Engineer: The target is a bacterial DUF1905 domain-containing protein: MKNEGMKFEFSAKPYHYSATEGMVGWVFVSLPKEISIDIRNIFKCLEEGWGRLKVTAIIGNTQWQTAIWFDTKQDTYLLPLKAAVRKKECIELNKPLQVIVCV

The starting minibinder is: GREEILRIAERLMELLREVIRRYGDDHEAWMLAIALIEDYLEDRGFVVEEASARYVRARHKRSGYIIEGYVSFRRGRISASLALDGREVFRAN

The predicted pose of the binder on its target:
Amino acid sequence: MKNEGMKFEFSAKPYHYSATEGMVGWVFVSLPKEISIDIRNIFKCLEEGWGRLKVTAIIGNTQWQTAIWFDTKQDTYLLPLKAAVRKKECIELNKPLQVIVCV
Amino acid sequence: GREEILRIAERLMELLREVIRRYGDDHEAWMLAIALIEDYLEDRGFVVEEASARYVRARHKRSGYIIEGYVSFRRGRISASLALDGREVFRAN
């Protein structure tokens, strides 16, 4: 993703996705619904199967290539928060987090 | 060596089986399986070289061994497999 993309900035609270405790890599944020609708209206033609859309994510001083996934139950995109990013940025569950997603 | 990488793949497959057992008839299980493969391997010294909705390829930085993960939908449920250097070593349903 070289010549940019649209930036979407929002605040969200990280959470464990699903009721399964202890599984590594199950921490997510949901993009706000209004932002999710905008992204999907603009970029749905680029979605890979099952609502997966490649993005660059930025939290604090960390930028990484990743993907967001459309959750049809909530009509929002979900962004997984990798363990390495959570450790580096000291991310905590249920604490507001500023996030930028570039599509 | 190879035995260590195989143990990593085996533990990852145990986690994938749990995802399939609990969520395998739900399309979000696709997302969970791919995300799990990426995060688990990166935490254990791999670099993800390719990822899509159905596939992950990761290379172990120190040894160069490659783990590939495949996720497919069959009979209304997801299934997953892991390959080490191109040869399937584990499969869940």
């Amino acid at each position: 993703m070289k010549n940019e993309g649209m930036k979407f900035e929002f605040s969200a609270k990280p959470y464990h996705y699903s009721a399964t405790e202890g599984m590594v890599g199950w921490v997510f944020v949901s993009l706000p619904k209004e932002i999710s609708i905008d992204i999907r209206n603009i970029f749905k033609c680029l979605e890979e199967g099952w609502g997966r859309l490649k993005v660059t994510a930025i939290i604090g001083n960390t930028q990484w290539q990743t993907a967001i996934w459309f959750d049809t139950k909530q009509d929002t995109y979900l962004l997984p928060l990798k363990a390495a990013v959570r450790k580096k940025e000291c991310i905590e569950l249920n604490k507001p987090l500023q996030v930028i997603v570039c599509v | 060596g190879r035995e260590e990488i195989l143990r990593i793949a085996e533990r990852l497959m145990e986690l994938l089986r749990e995802v399939i057992r609990r969520y395998g008839d739900d399309h979000e299980a696709w997302m969970l399986a791919i995300a799990l493969i990426e995060d688990y391997l990166e935490d254990r010294g791999f670099v993800v070289e390719e990822a899509s909705a159905r596939y992950v390829r990761a290379r172990h930085k120190r040894s160069g061994y490659i783990i590939e993960g495949y996720v497919s939908f069959r009979r209304g449920r997801i299934s997953a497999s892991l390959a080490l250097d191109g040869r399937e070593v584990f499969r869940a349903n």

Analyst: All structures and binding outcomes here are computed predictions, not measurements.

Engineer: What does L32K, in the binder's second helix, do?

Analyst: It is predicted to diminish binding. Leu32 rests against target Tyr17, Trp26 and Phe28, and with lysine no reliable complex emerges. This aromatic patch probably accommodates a charge poorly.

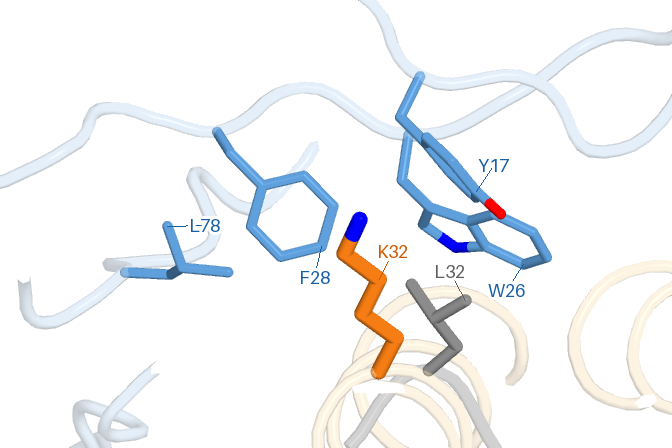
L32K near target Tyr17, Trp26 and Phe28, with the old side chain gray, the new one orange and target residues blue. These views use one predicted model apiece and draw its polar contacts as dashes; a bond that most other predictions lack is treated as absent in the text.

Engineer: What about E42Q in the second helix with A51E in the first strand?

Analyst: A predicted loss. Binder Glu42 forms a salt bridge with target Lys82, and binder Ala51 a backbone hydrogen bond with target Arg52. Glutamine cannot keep that charge pairing, but the variant's placement is uncertain and either mutation could be responsible.

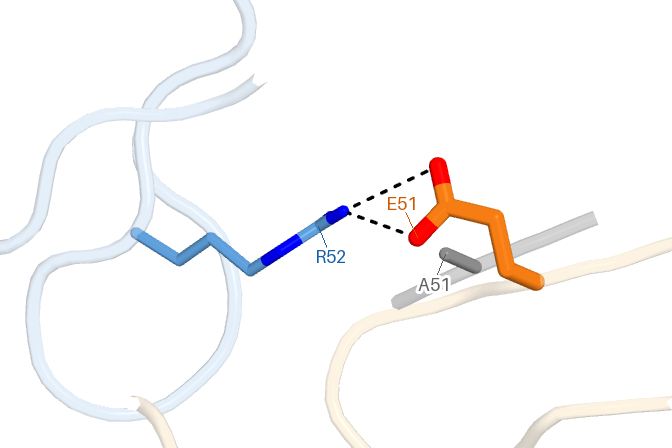
A51E beside target Arg52.

Engineer: And D39L in the second helix with S52D in the first strand?

Analyst: The pair is predicted to diminish binding. Binder Asp39 touches target Lys82 and hydrogen-bonds to the backbone of target Ala83, while binder Ser52 only grazes the target. Leucine's side chain cannot make that bond, though without a dependable model the cause stays open.

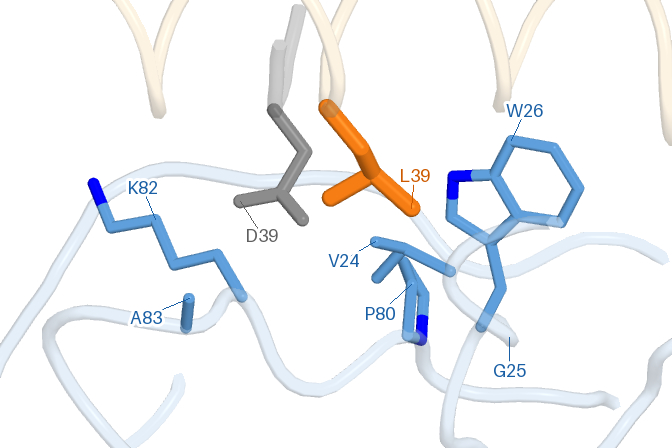
D39L near target Pro80, Lys82 and Ala83.

Engineer: How does M31L, in the second helix, fare?

Analyst: It gives a predicted loss. Met31 lies against target Phe28, Trp69 and Leu78, and the leucine variant cannot be placed confidently. Both residues are hydrophobic, so methionine's reach and flexibility may matter.

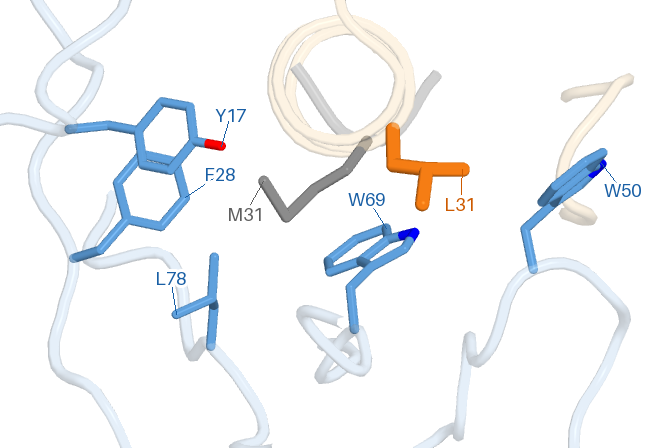
M31L near target Phe28, Trp69 and Leu78.

Engineer: What comes of E42D with the loop mutation A53E?

Analyst: Predicted binding is about the same, so the parent sequence stays. Binder Asp42 keeps the salt bridge to target Lys82, suggesting a shorter acid suffices. Binder Glu53 retains alanine's contact with target Gly49 but loses Arg52, while contacts with target Tyr17 and Ala19 appear elsewhere.

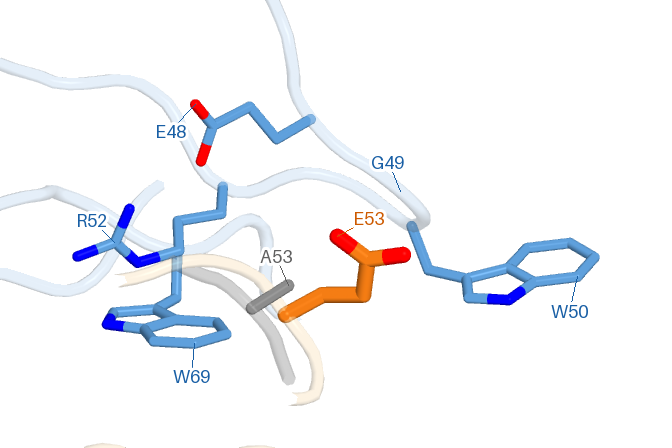
A53E near target Gly49 and Arg52.

Engineer: And M31V together with A51W?

Analyst: They are predicted to diminish binding. Valine may fall short of the hydrophobic cluster that methionine reaches, or tryptophan may crowd the strand beside target Arg52. No trustworthy complex emerges, and the effects cannot be separated.

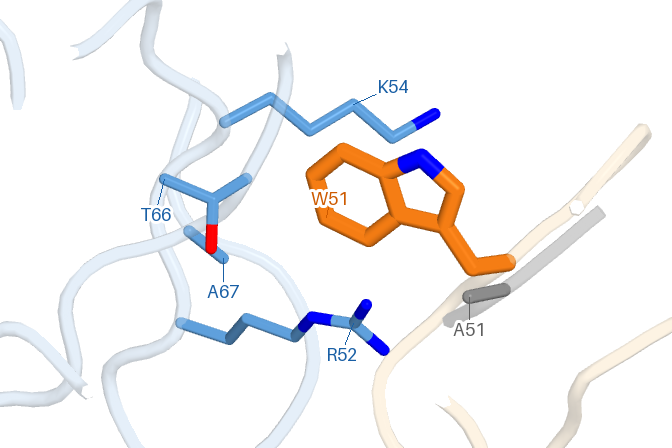
A51W near target Arg52 and Lys54.

Engineer: What does A51G do alone?

Analyst: It leaves predicted binding essentially unchanged and is not kept. The backbone hydrogen bond to target Arg52 disappears, while binder Ala35 gains contact with target Trp69. That bond seems dispensable, or its loss is offset.

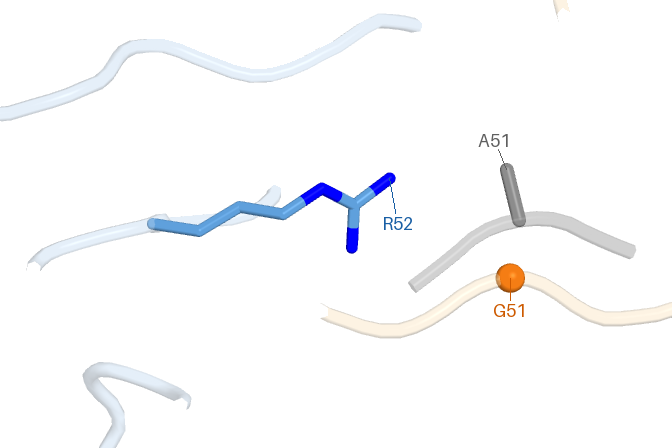
A51G beside target Arg52.

Engineer: This step combines D26E, in the loop before the second helix, with W30P, early in that helix. What happens?

Analyst: A large predicted gain, and both enter the parent sequence. Binder position 26 gives up its salt bridge to target Lys73, while proline keeps tryptophan's contact with target Trp50. Binder Arg22 now meets target Met23, binder Ala53 meets target Trp50, and binder Leu32 adds a backbone hydrogen bond to target Trp26. Proline often suits a helix's first turn and may help seat it, but neither mutation can take the credit alone.

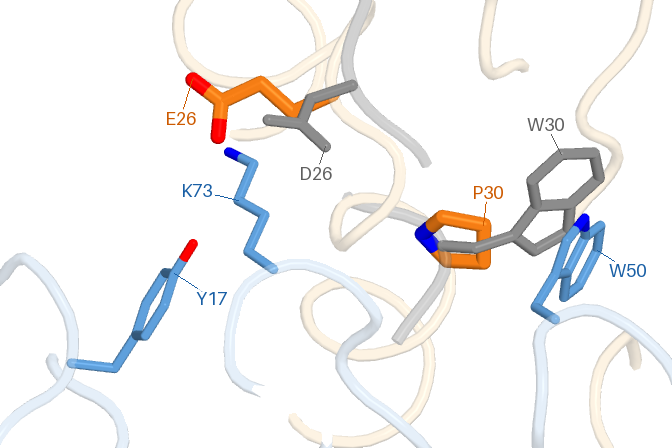
W30P and D26E near target Tyr17, Trp50 and Lys73.

Engineer: How does M31E compare with that parent sequence?

Analyst: It is predicted to diminish binding sharply. The variant has no convincing bound arrangement, plausibly because it puts a charge against target Phe28, Trp69 and Leu78. Taken with M31L, this suggests the site needs both nonpolar character and a particular shape.

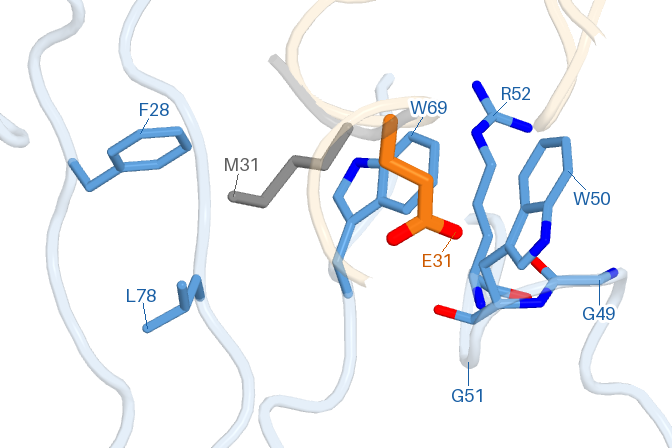
M31E, laid onto the earlier design's pose, near target Phe28, Trp69 and Leu78.

Engineer: What about L15I in the first helix with D39E?

Analyst: That brings a large predicted loss. Binder Leu15 sits against target Val24, which isoleucine only brushes, and binder Glu39 loses aspartate's hydrogen bond to the target's Ala83 backbone. Both mutations preserve chemical character, so altered geometry at either site is the likely cause.

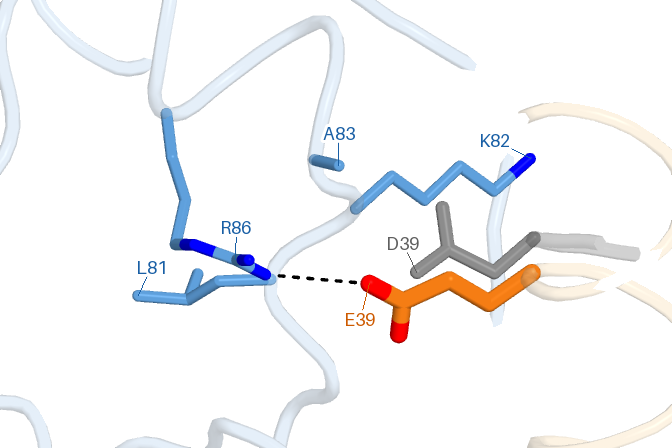
D39E near target Lys82, Ala83 and Arg86.

Engineer: And E28F, at the start of the second helix?

Analyst: A predicted loss. Glu28 pairs with target Lys73 but lies near the like-charged target Asp71, and phenylalanine trades both for contact with target Tyr17. Target Trp26 also loses its contact with binder Tyr23 and its hydrogen bond with binder Leu32. These costs may outweigh any relief from repulsion.

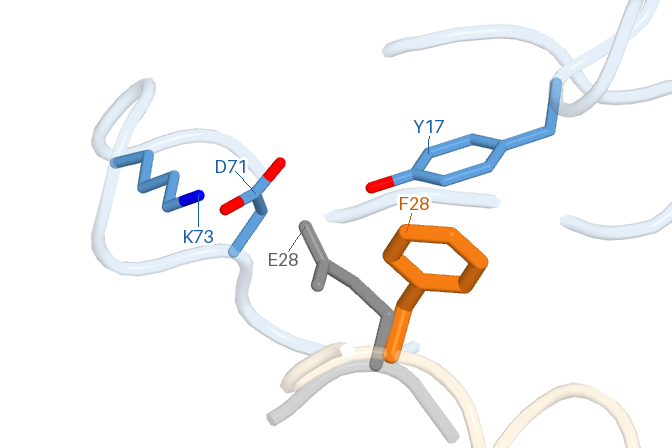
E28F near target Tyr17, Asp71 and Lys73.

Engineer: What is the effect of A53M?

Analyst: It is predicted to diminish binding greatly. In this parent sequence, Ala53 nestles against target Glu48, Gly49, Trp50 and Arg52, with a backbone hydrogen bond to Glu48. Methionine keeps only Gly49 and Trp50, and binder Arg22 loses target Met23. The loop may now fit too closely for a long side chain, although glutamate is tolerated alongside E42D in the starting design.

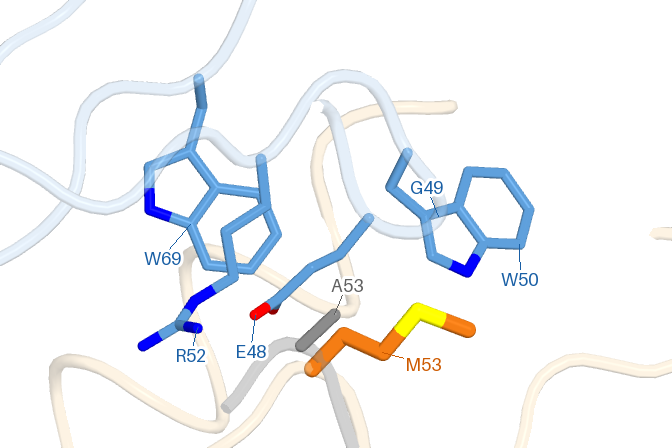
A53M near target Glu48, Gly49, Trp50 and Arg52.

Engineer: How about L32F?

Analyst: The predicted loss is large. Phenylalanine still touches target Trp26 and Phe28 but loses Tyr17 and the backbone bond to Trp26. Binder Glu18 and Arg22 also part from target Met23, suggesting the bulkier ring shifts how the helices sit.

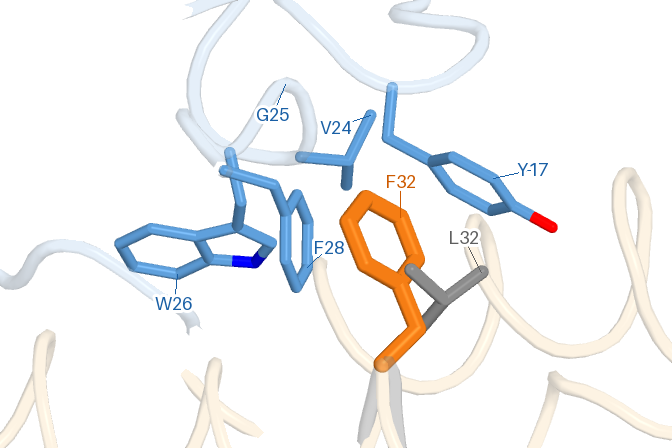
L32F near target Tyr17, Trp26 and Phe28.

Engineer: And R22L in the first helix, paired with D39E?

Analyst: Together they are predicted to diminish binding. Leucine hardly reaches target Met23, where arginine rests, while binder Glu39 keeps the bond to target Ala83 this time. The thinner Met23 contact may explain the loss, but neither mutation is tested alone.

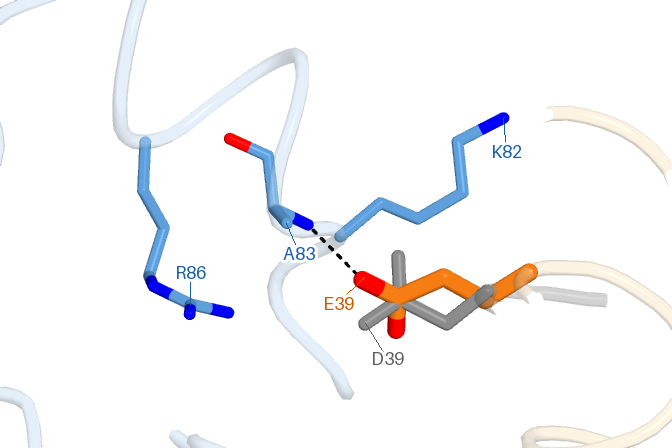
D39E beside target Lys82, Ala83 and Arg86.

Engineer: What does V19I do in the first helix?

Analyst: It produces a predicted loss. Isoleucine keeps valine's contact with target Trp26, but binder Tyr23 loses its own, perhaps crowded out by the extra carbon. A new salt bridge between binder Glu26 and target Lys73 apparently does not compensate.

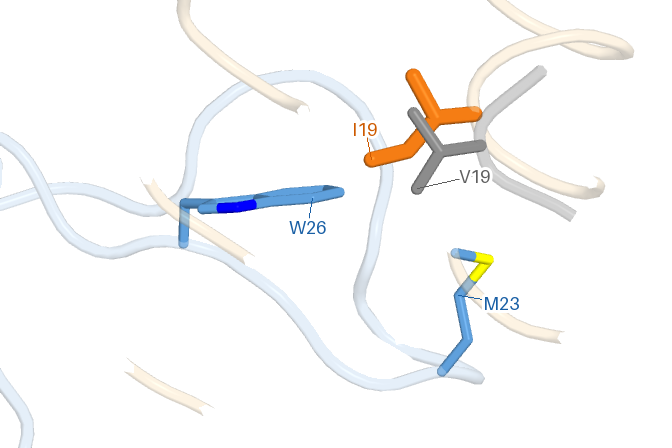
V19I near target Met23 and Trp26.

Engineer: And E28N?

Analyst: It is predicted to boost binding strongly and joins the parent sequence. Asparagine gives up the salt bridge to target Lys73, but lies against target Tyr17 and hydrogen-bonds to both Tyr17 and Asp71. Since phenylalanine also removes the charge yet fares worse, the benefit probably comes from replacing repulsion with well-placed hydrogen bonds.

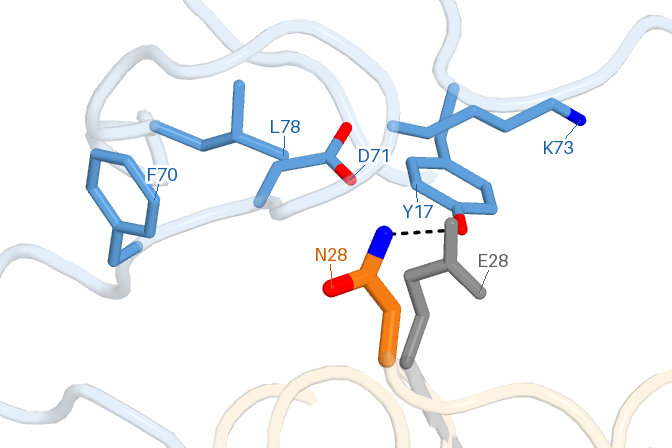
E28N near target Tyr17, Asp71 and Lys73.

Engineer: What follows from L32I with S52Y?

Analyst: A large predicted loss. Binder Ile32 keeps target Tyr17 and Trp26 but loses Phe28 and the backbone bond, and binder Tyr23 slips off target Trp26. Binder Tyr52 gains contact with target Lys54. The other position 32 variants point toward isoleucine as the cause, though tyrosine may contribute.

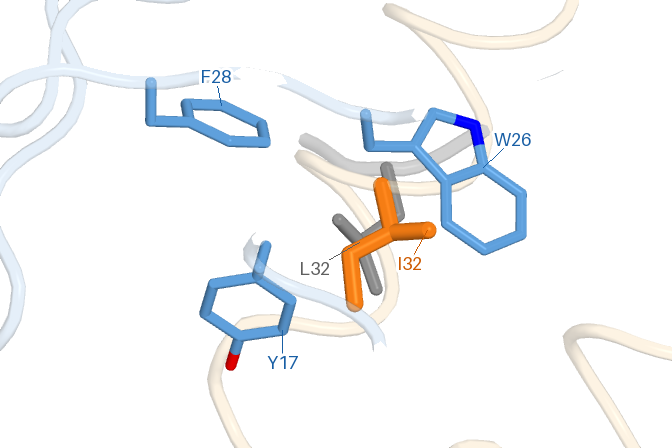
L32I near target Tyr17, Trp26 and Phe28.

Engineer: How does A35V, in the second helix, fare?

Analyst: It is predicted to boost binding and is kept. Alanine scarcely reaches target Trp26 and Pro80, whereas valine settles against both. Filling that hydrophobic gap seems to outweigh losing binder Leu36's contact with target Val24 and binder Asp39's bond to target Ala83.

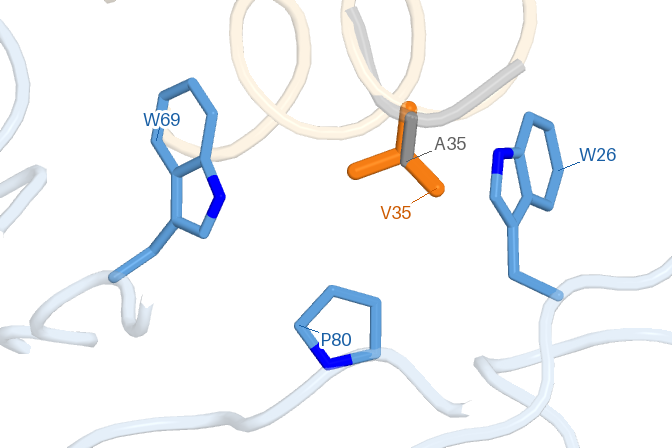
A35V near target Trp26, Trp69 and Pro80.

Engineer: Which design comes out best overall?

Analyst: The one carrying D26E, E28N, W30P and A35V, with a confidently modelled interface and a large predicted gain over the start: GREEILRIAERLMELLREVIRRYGDEHNAPMLAIVLIEDYLEDRGFVVEEASARYVRARHKRSGYIIEGYVSFRRGRISASLALDGREVFRAN

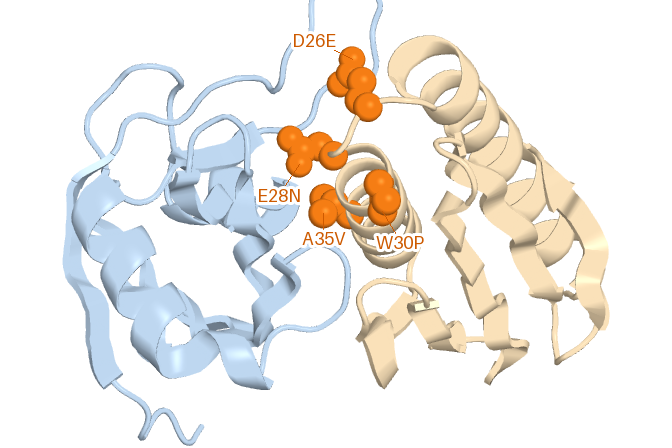
The whole final complex, with the target pale blue, the binder pale orange and side chains that differ from the start as orange spheres.

Engineer: So what does this target want from a binder?

Analyst: The predictions favor a closely fitted hydrophobic face on the second helix: Met31 against target Phe28, Trp69 and Leu78, Leu32 against target Tyr17, Trp26 and Phe28, and Val35 against target Trp26 and Pro80. From the first helix, binder Val19 and Tyr23 also cover Trp26, and binder Arg22 meets target Met23.

Around that core, they favor a neutral hydrogen-bonding residue at binder position 28, Pro30 together with Glu26, and a small Ala53. Acids at binder positions 39 and 42 seem to suit target Lys82, though that evidence comes from paired mutations. They disfavor charge or altered shape at binder positions 31 and 32, phenylalanine at 28, and extra bulk at 19.